Q: Which surface of the target does this binder cover?

A: The target is bacterial large ribosomal subunit protein bL9. The binder, a helical minibinder of 94 residues, covers a patch near its N-terminus made of helix, strands and connecting loops. All the structures and binding effects described here are computed predictions, not laboratory measurements.

Q: The target sequence is: MKIILTKDVQDLGGKGEIVDVSKGYARNYLLPKKFGVLATDGALAQAEEMRRAAEEAERAAKAAAEQMAQTLVGQRIVVAARSGDEGKLYGSIAPHDIAFAIEKFTGVTVDQKFIRIDTPIRAIGMHEVGIKPHAAVEFRVSLDVIPA

The starting binder is: SDNLSPEMRALLEEELENFRRDFRATMEALAESGADEDELIEEGAKVNVKFFRRVEEIFREHGAEDLFDSDKYENKADNIIDSILRDVFGDDDD

The two are predicted to dock like this:
Amino acid sequence: MKIILTKDVQDLGGKGEIVDVSKGYARNYLLPKKFGVLATDGALAQAEEMRRAAEEAERAAKAAAEQMAQTLVGQRIVVAARSGDEGKLYGSIAPHDIAFAIEKFTGVTVDQKFIRIDTPIRAIGMHEVGIKPHAAVEFRVSLDVIPA
Amino acid sequence: SDNLSPEMRALLEEELENFRRDFRATMEALAESGADEDELIEEGAKVNVKFFRRVEEIFREHGAEDLFDSDKYENKADNIIDSILRDVFGDDDD
């Protein structure tokens, strides 16, 4: 029997998610306690459409992240920054500076929330940063910080 | 009619035993911890849903989705549930 959850249940599913359970369990426990509602033909069609769309979106997001990795791996991203004596930057390179340079240099748009800076970048020269655009996709890129 | 391969039958029987064991262990642990009715229902639902996901996966992996009789497995699961709930929460004085 298909049930549409009416609330989030840890480790089972979120509100609006469809689960399959035995008919007796649904009738005696889940439906009376309002853990879910019967999946009518209309409700099933709607919920299935939503799940299909979410699954397609997840596949597209993972594929886009993998393509981003393929495009950016091995690229040297140039970041111009103001520096003082001995190549010390006046500040550190921010994630938004890196995202801007990546887009300018490669045409790839990277949301700055995906950018991982393990060590603050405060000097001219070569540095590495991580990019994690998807839970299953993480890679590193090289930054060439040059004097503005 | 049941046109299941011997391998599928063995896998499905194993999943029924997994369900029985897991549901009983879950109910026994919750009974001992003094869990409320809502928690019992939620944890029981997780085991129930996991069983059906595993059964459907076995049918899918063997290309046998058209042979899946959900009523058969619903009845088997409900009989197991009723038996375990009676054993764990039933009155032993009778």

How do they meet?

A: The binder's second helix runs across the target from Lys33 and Phe35 to Asp20 and Val21. Its third helix lies along target residues Ser22 to Tyr29, and its first reaches target Tyr25.

Q: How would N75D, in the third helix, change the binder's engagement with the target?

A: Predicted engagement is essentially unchanged. Neither asparagine nor aspartate makes a lasting target contact here. Neighbouring binder Glu74 gains contact with target Lys23, without evident benefit, so the starting design remains the running best.

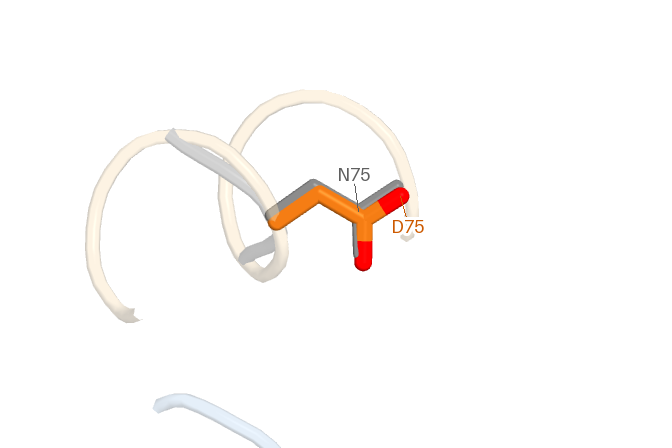
N75D is shown with the old side chain gray and the new one orange; target residues, blue in close-ups, are too distant to appear. These views use one predicted model apiece and draw its polar contacts as dashes; the description keeps to bonds found in a majority of the models.

Q: Tell me if E37K, in the second helix, compromises binding.

A: No, predicted binding is intact. Binder Glu37 forms a salt bridge with target Lys33, whereas lysine only grazes it. That bridge appears dispensable, but the substitution offers no gain and is not kept.

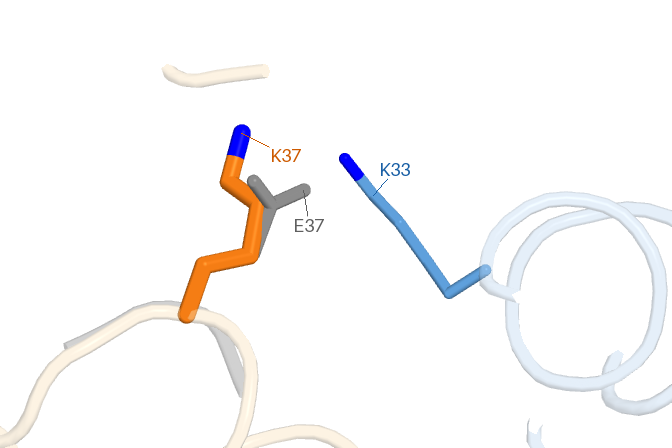
E37K is shown beside target Lys33.

Q: Characterise the effect of E74L, in the third helix.

A: Unfavourable: predicted binding suffers. Binder Glu74 hydrogen-bonds to the backbone of target Met1 and Lys23 and rests against Ser22. Leucine's side chain cannot make those bonds, which may be why the mutant has no reliable placement on the target.

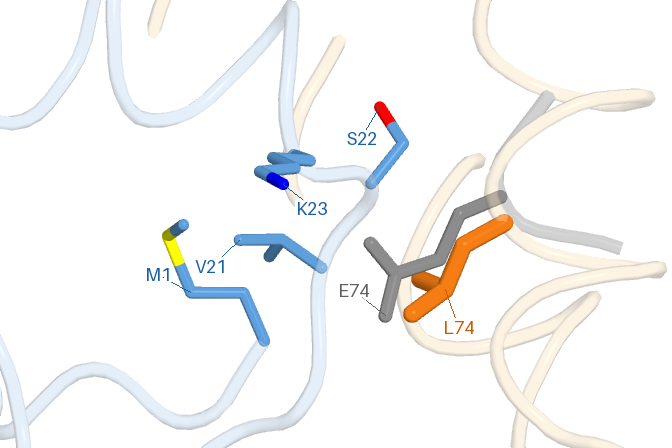
E74L is shown with target Met1, Val21, Ser22 and Lys23.

Q: How would D38E, in the second helix, change engagement?

A: Modelled engagement stays about level. The longer glutamate keeps the contact with target Phe35 and reaches target Lys7 for a salt bridge, while binder Glu37 loses its packing against target Lys33. These changes may offset each other, and Asp38 stays.

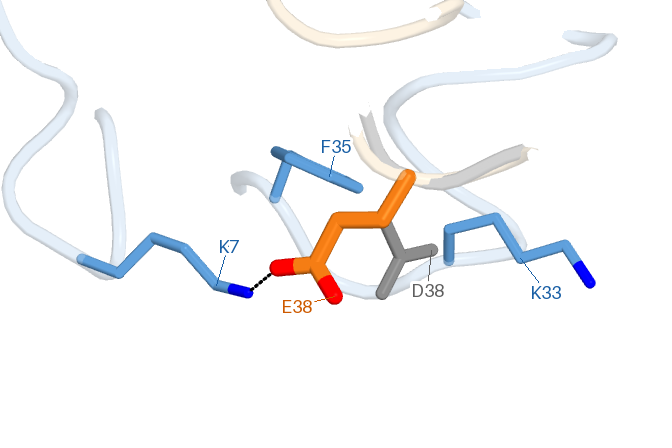
D38E is shown with target Lys7, Lys33 and Phe35.

Q: Does D78W, in the third helix, compromise binding?

A: Yes, binding is predicted to weaken. Binder Asp78 hydrogen-bonds to target Ser22 and to the backbone of Gly24 and Tyr25. A small carboxylate suits the exposed backbone amides at the start of a helix. Bulky tryptophan probably cannot replace it, and no dependable bound arrangement emerges.

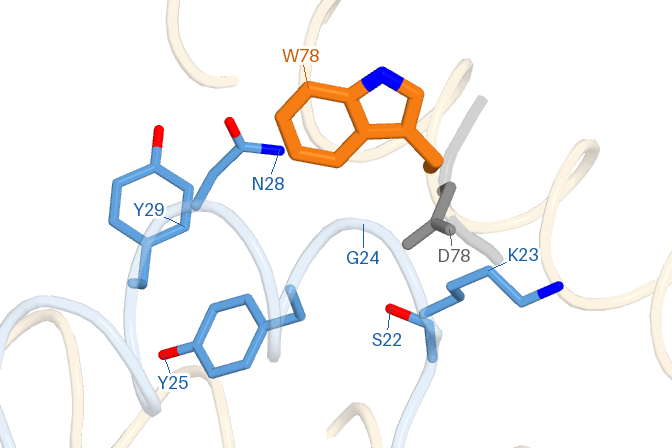
D78W is shown with target Ser22 through Tyr25, Asn28 and Tyr29.

Q: Characterise the effect of D78N at the same position.

A: Unfavourable: modelled binding suffers, and the mutant's placement is uncertain. Asparagine is about the size of aspartate, so bulk alone cannot explain both results. The site seems to need the negative charge, or both hydrogen-bond-accepting oxygens.

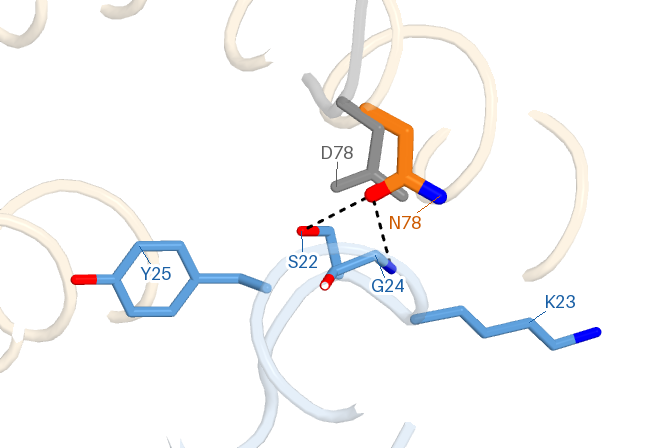
D78N is shown with target Ser22, Lys23, Gly24 and Tyr25.

Q: What would L40N, in the second helix, do to engagement?

A: It leaves predicted engagement much as it is. Leucine and asparagine both merely brush target Tyr25, so the position seems to contribute little. The substitution is not carried forward.

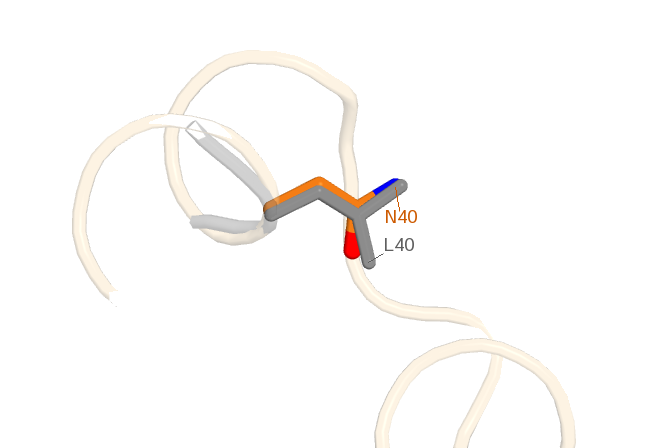
L40N is shown with no target residue near enough to draw.

Q: Tell me if E37Y compromises binding.

A: Yes, predicted binding is compromised, and the mutant finds no convincing position on the target. Losing the salt bridge to target Lys33 is an insufficient explanation, since E37K loses it too. A rigid aromatic ring may fit here less readily than flexible glutamate or lysine.

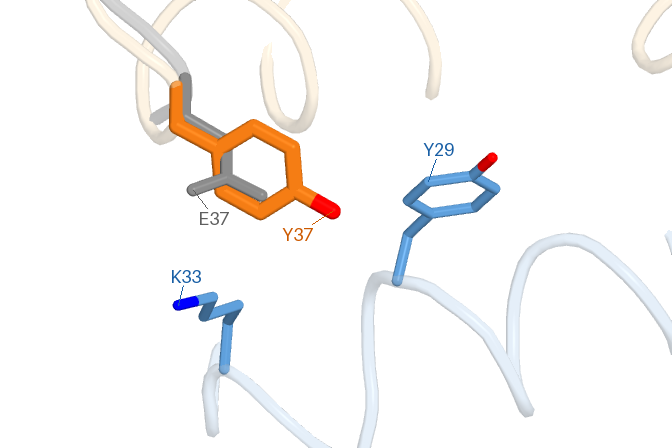
E37Y is shown with target Tyr29 and Lys33.

Q: Characterise the effect of E42N, in the second helix.

A: Unfavourable: binding is expected to suffer. Binder Glu42 lies against target Val9 and Phe35, presumably using the hydrocarbon portion of its side chain. Shorter, polar asparagine may cover these nonpolar residues poorly, though the mutant's placement is too uncertain to tell. The starting design is still the running best.

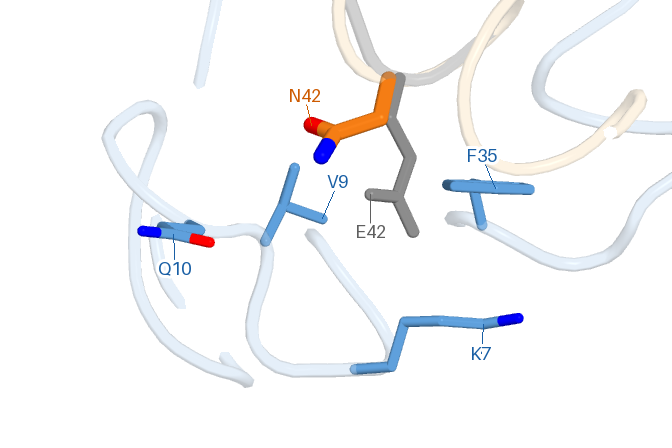
E42N is shown with target Lys7, Val9, Gln10 and Phe35.

Q: How would D78P change engagement?

A: It weakens predicted engagement, leaving no trustworthy bound structure. Proline cannot reproduce aspartate's hydrogen bonds to target Ser22, Gly24 and Tyr25, and it may also distort the binder's third helix.

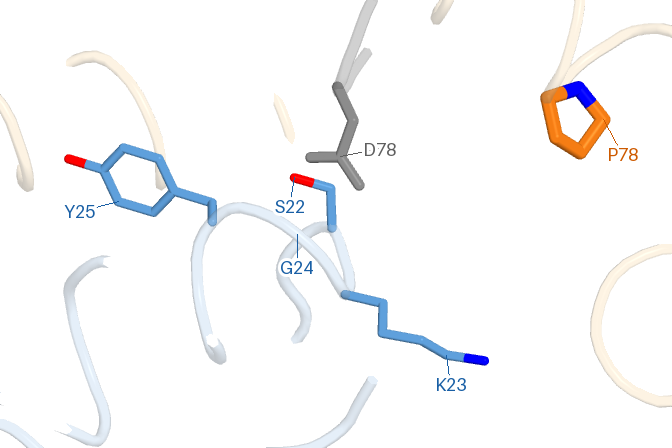
The D78P mutant is overlaid on the earlier design's pose, with target Ser22 through Tyr25.

Q: Does F52M, in the second helix, compromise binding?

A: It doesn't; it greatly strengthens predicted binding. Binder Phe52 touches target Asp20, Val21 and Ser22, while methionine retains only the first two. Binder Val49 gains contact with target Val21, although binder Glu74 now sits near the like-charged target Asp20. The contacts alone do not explain so large a gain; flexible methionine may let the helix settle more comfortably. This mutant becomes the running best.

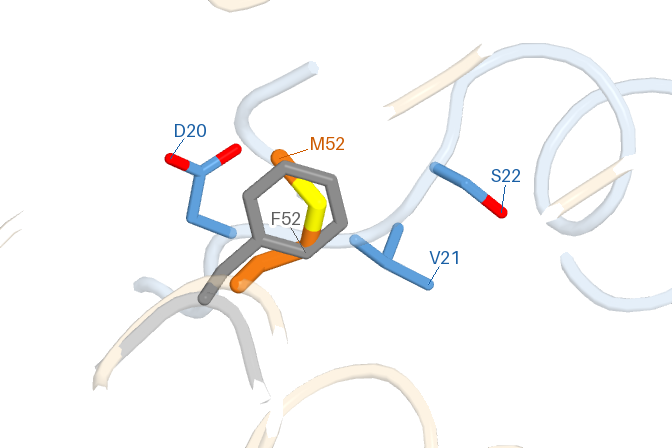
F52M is shown with target Asp20, Val21 and Ser22.

Q: Characterise the effect of adding A45L, in the middle of that helix.

A: Favourable: predicted binding improves. Binder Ala45 touches target Leu30, and its backbone hydrogen-bonds to target Tyr25. Leucine preserves both and reaches target Leu12, probably filling spare hydrophobic space. Binder Lys46 trades contact with target Asp11 for Val9, and binder Val49 loses target Val21. The running best now carries F52M and A45L.

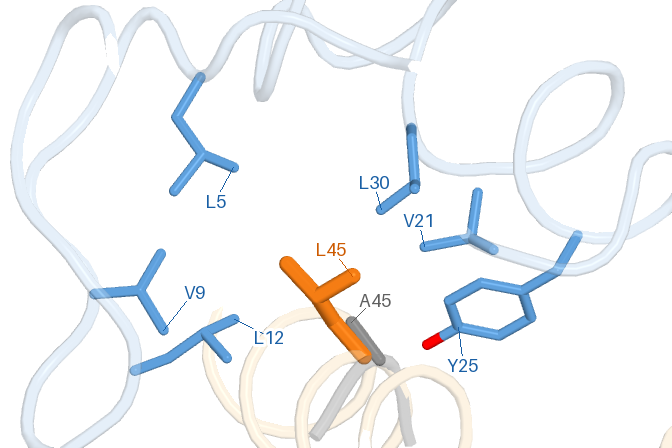
A45L is shown with target Leu5, Val9, Leu12, Val21, Tyr25 and Leu30.

Q: How would I41F, one turn earlier, change engagement?

A: It weakens predicted engagement sharply. Both residues sit against target Tyr29, Lys33 and Phe35 and make a backbone hydrogen bond to Tyr25, so the contacts do not explain the loss. The larger ring may fit poorly in a space suited to isoleucine. Ile41 stays.

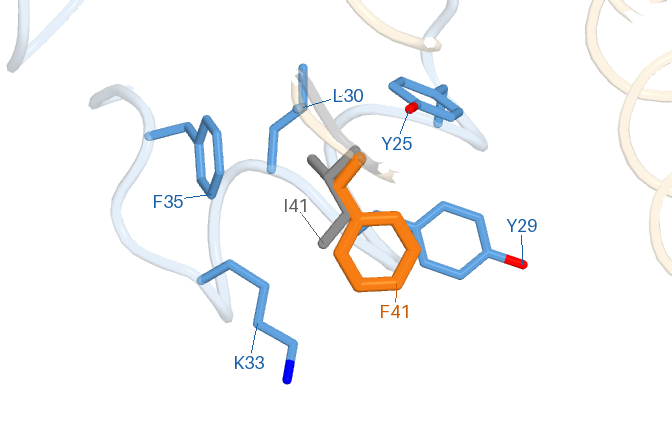
I41F is shown with target Tyr25, Tyr29, Leu30, Lys33 and Phe35.

Q: Tell me if E56D, late in the second helix, compromises binding.

A: No, modelled binding holds about steady. Binder Glu56 lies near the similarly negative target Asp20, while the shorter aspartate has no persistent target contact. Any repulsion relieved seems minor, and the running best is unchanged.

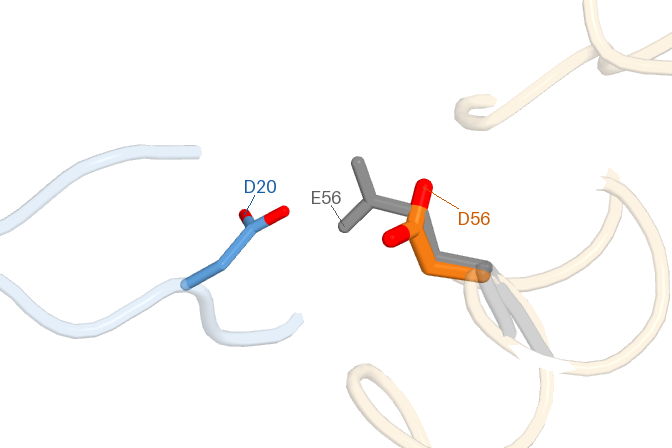
E56D is shown beside target Asp20.

Q: Characterise the effect of E42L on binding.

A: Favourable: computed binding improves. Leucine keeps glutamate's contact with target Phe35 but loses Val9. Elsewhere, binder Phe23 gains packing against target Tyr25, and target Lys33 gains packing from binder Glu37 and a salt bridge from binder Asp38. Taken with E42N, this suggests that nonpolar surface beside Phe35 is useful, though those other shifts may contribute. E42L joins the running best.

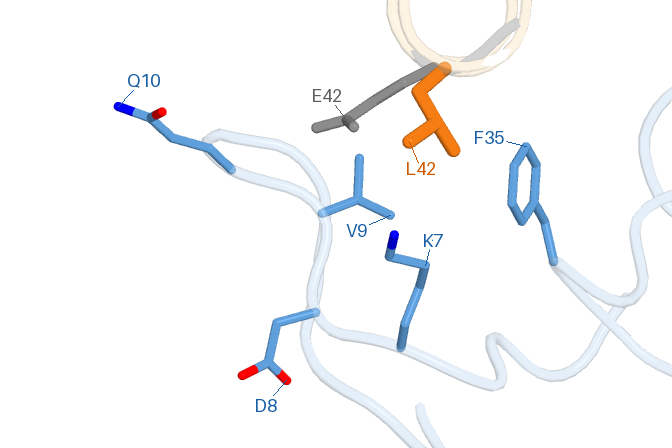
E42L is shown with target Lys7, Asp8, Val9, Gln10 and Phe35.

Q: How would D78N change engagement in this background?

A: It weakens predicted engagement here too. The binder adopts a different pose, in which Asn78 has no stable target contact to replace aspartate's bonds to target Ser22, Gly24 and Tyr25. The changes in the second helix apparently do not make this carboxylate expendable, so Asp78 stays.

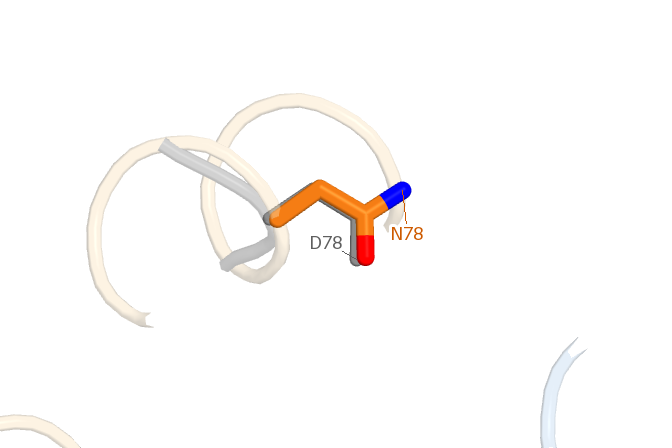
D78N is shown with the old binder overlaid on the new pose and no target residue near enough to draw.

Q: Does L45M compromise binding?

A: No, predicted binding is about the same. Methionine keeps target Leu12, Leu30 and the backbone bond to Tyr25, exchanging Val21 for Leu5 and Val9. Binder Lys46 also gains contact with target Leu12. Either side chain seems to fill the space adequately, and Leu45 is retained.

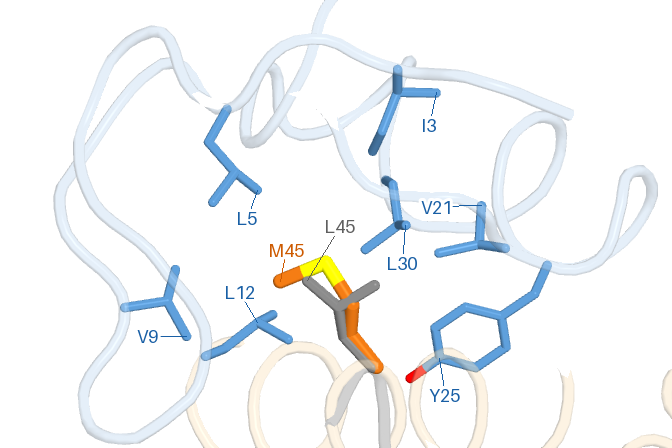
L45M is shown with target Ile3, Leu5, Val9, Leu12, Val21, Tyr25 and Leu30.

Q: Which design is best overall?

A: The one carrying F52M, A45L and E42L. It is predicted to bind far better than the start, with a confidently modelled interface.

Its sequence is: SDNLSPEMRALLEEELENFRRDFRATMEALAESGADEDELILEGLKVNVKFMRRVEEIFREHGAEDLFDSDKYENKADNIIDSILRDVFGDDDD

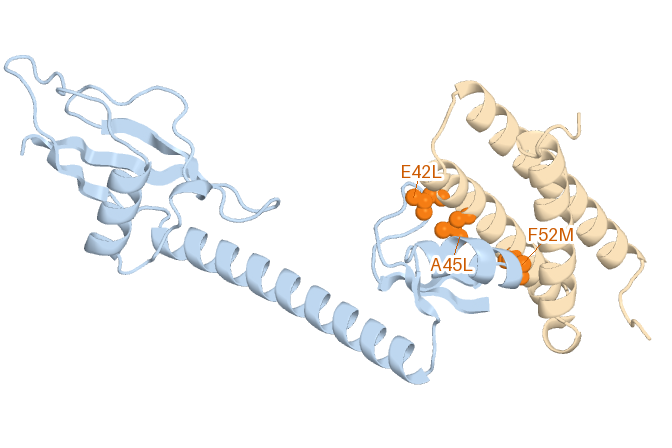
The whole final complex shows the target in pale blue and the binder in pale orange, with the E42L, A45L and F52M side chains as orange spheres.

Q: What does this target want from a binder?

A: The predictions favour nonaromatic, hydrophobic side chains along the binder's second helix: Ile41 against target Tyr29, Lys33 and Phe35, Leu42 beside target Phe35, leucine or methionine at 45 against target Leu12 and Leu30, and Met52 over target Asp20 and Val21.

On the third helix, they favour carboxylates that accept hydrogen bonds from the target's backbone: Glu74 for target Met1 and Lys23, and Asp78 for target Gly24 and Tyr25. Binder Asn48 also bonds to target Ser22, and binder Ile81 and Leu85 cover target Tyr25 and Tyr29, though no substitution tests them.

The predictions disfavour replacing binder Asp78, even with asparagine, as well as leucine at 74, asparagine at 42, tyrosine at 37 and phenylalanine at 41 or 52. Adjusting peripheral charge pairs makes little predicted difference, so side-chain fit and hydrogen bonds to the target's backbone appear to deserve priority.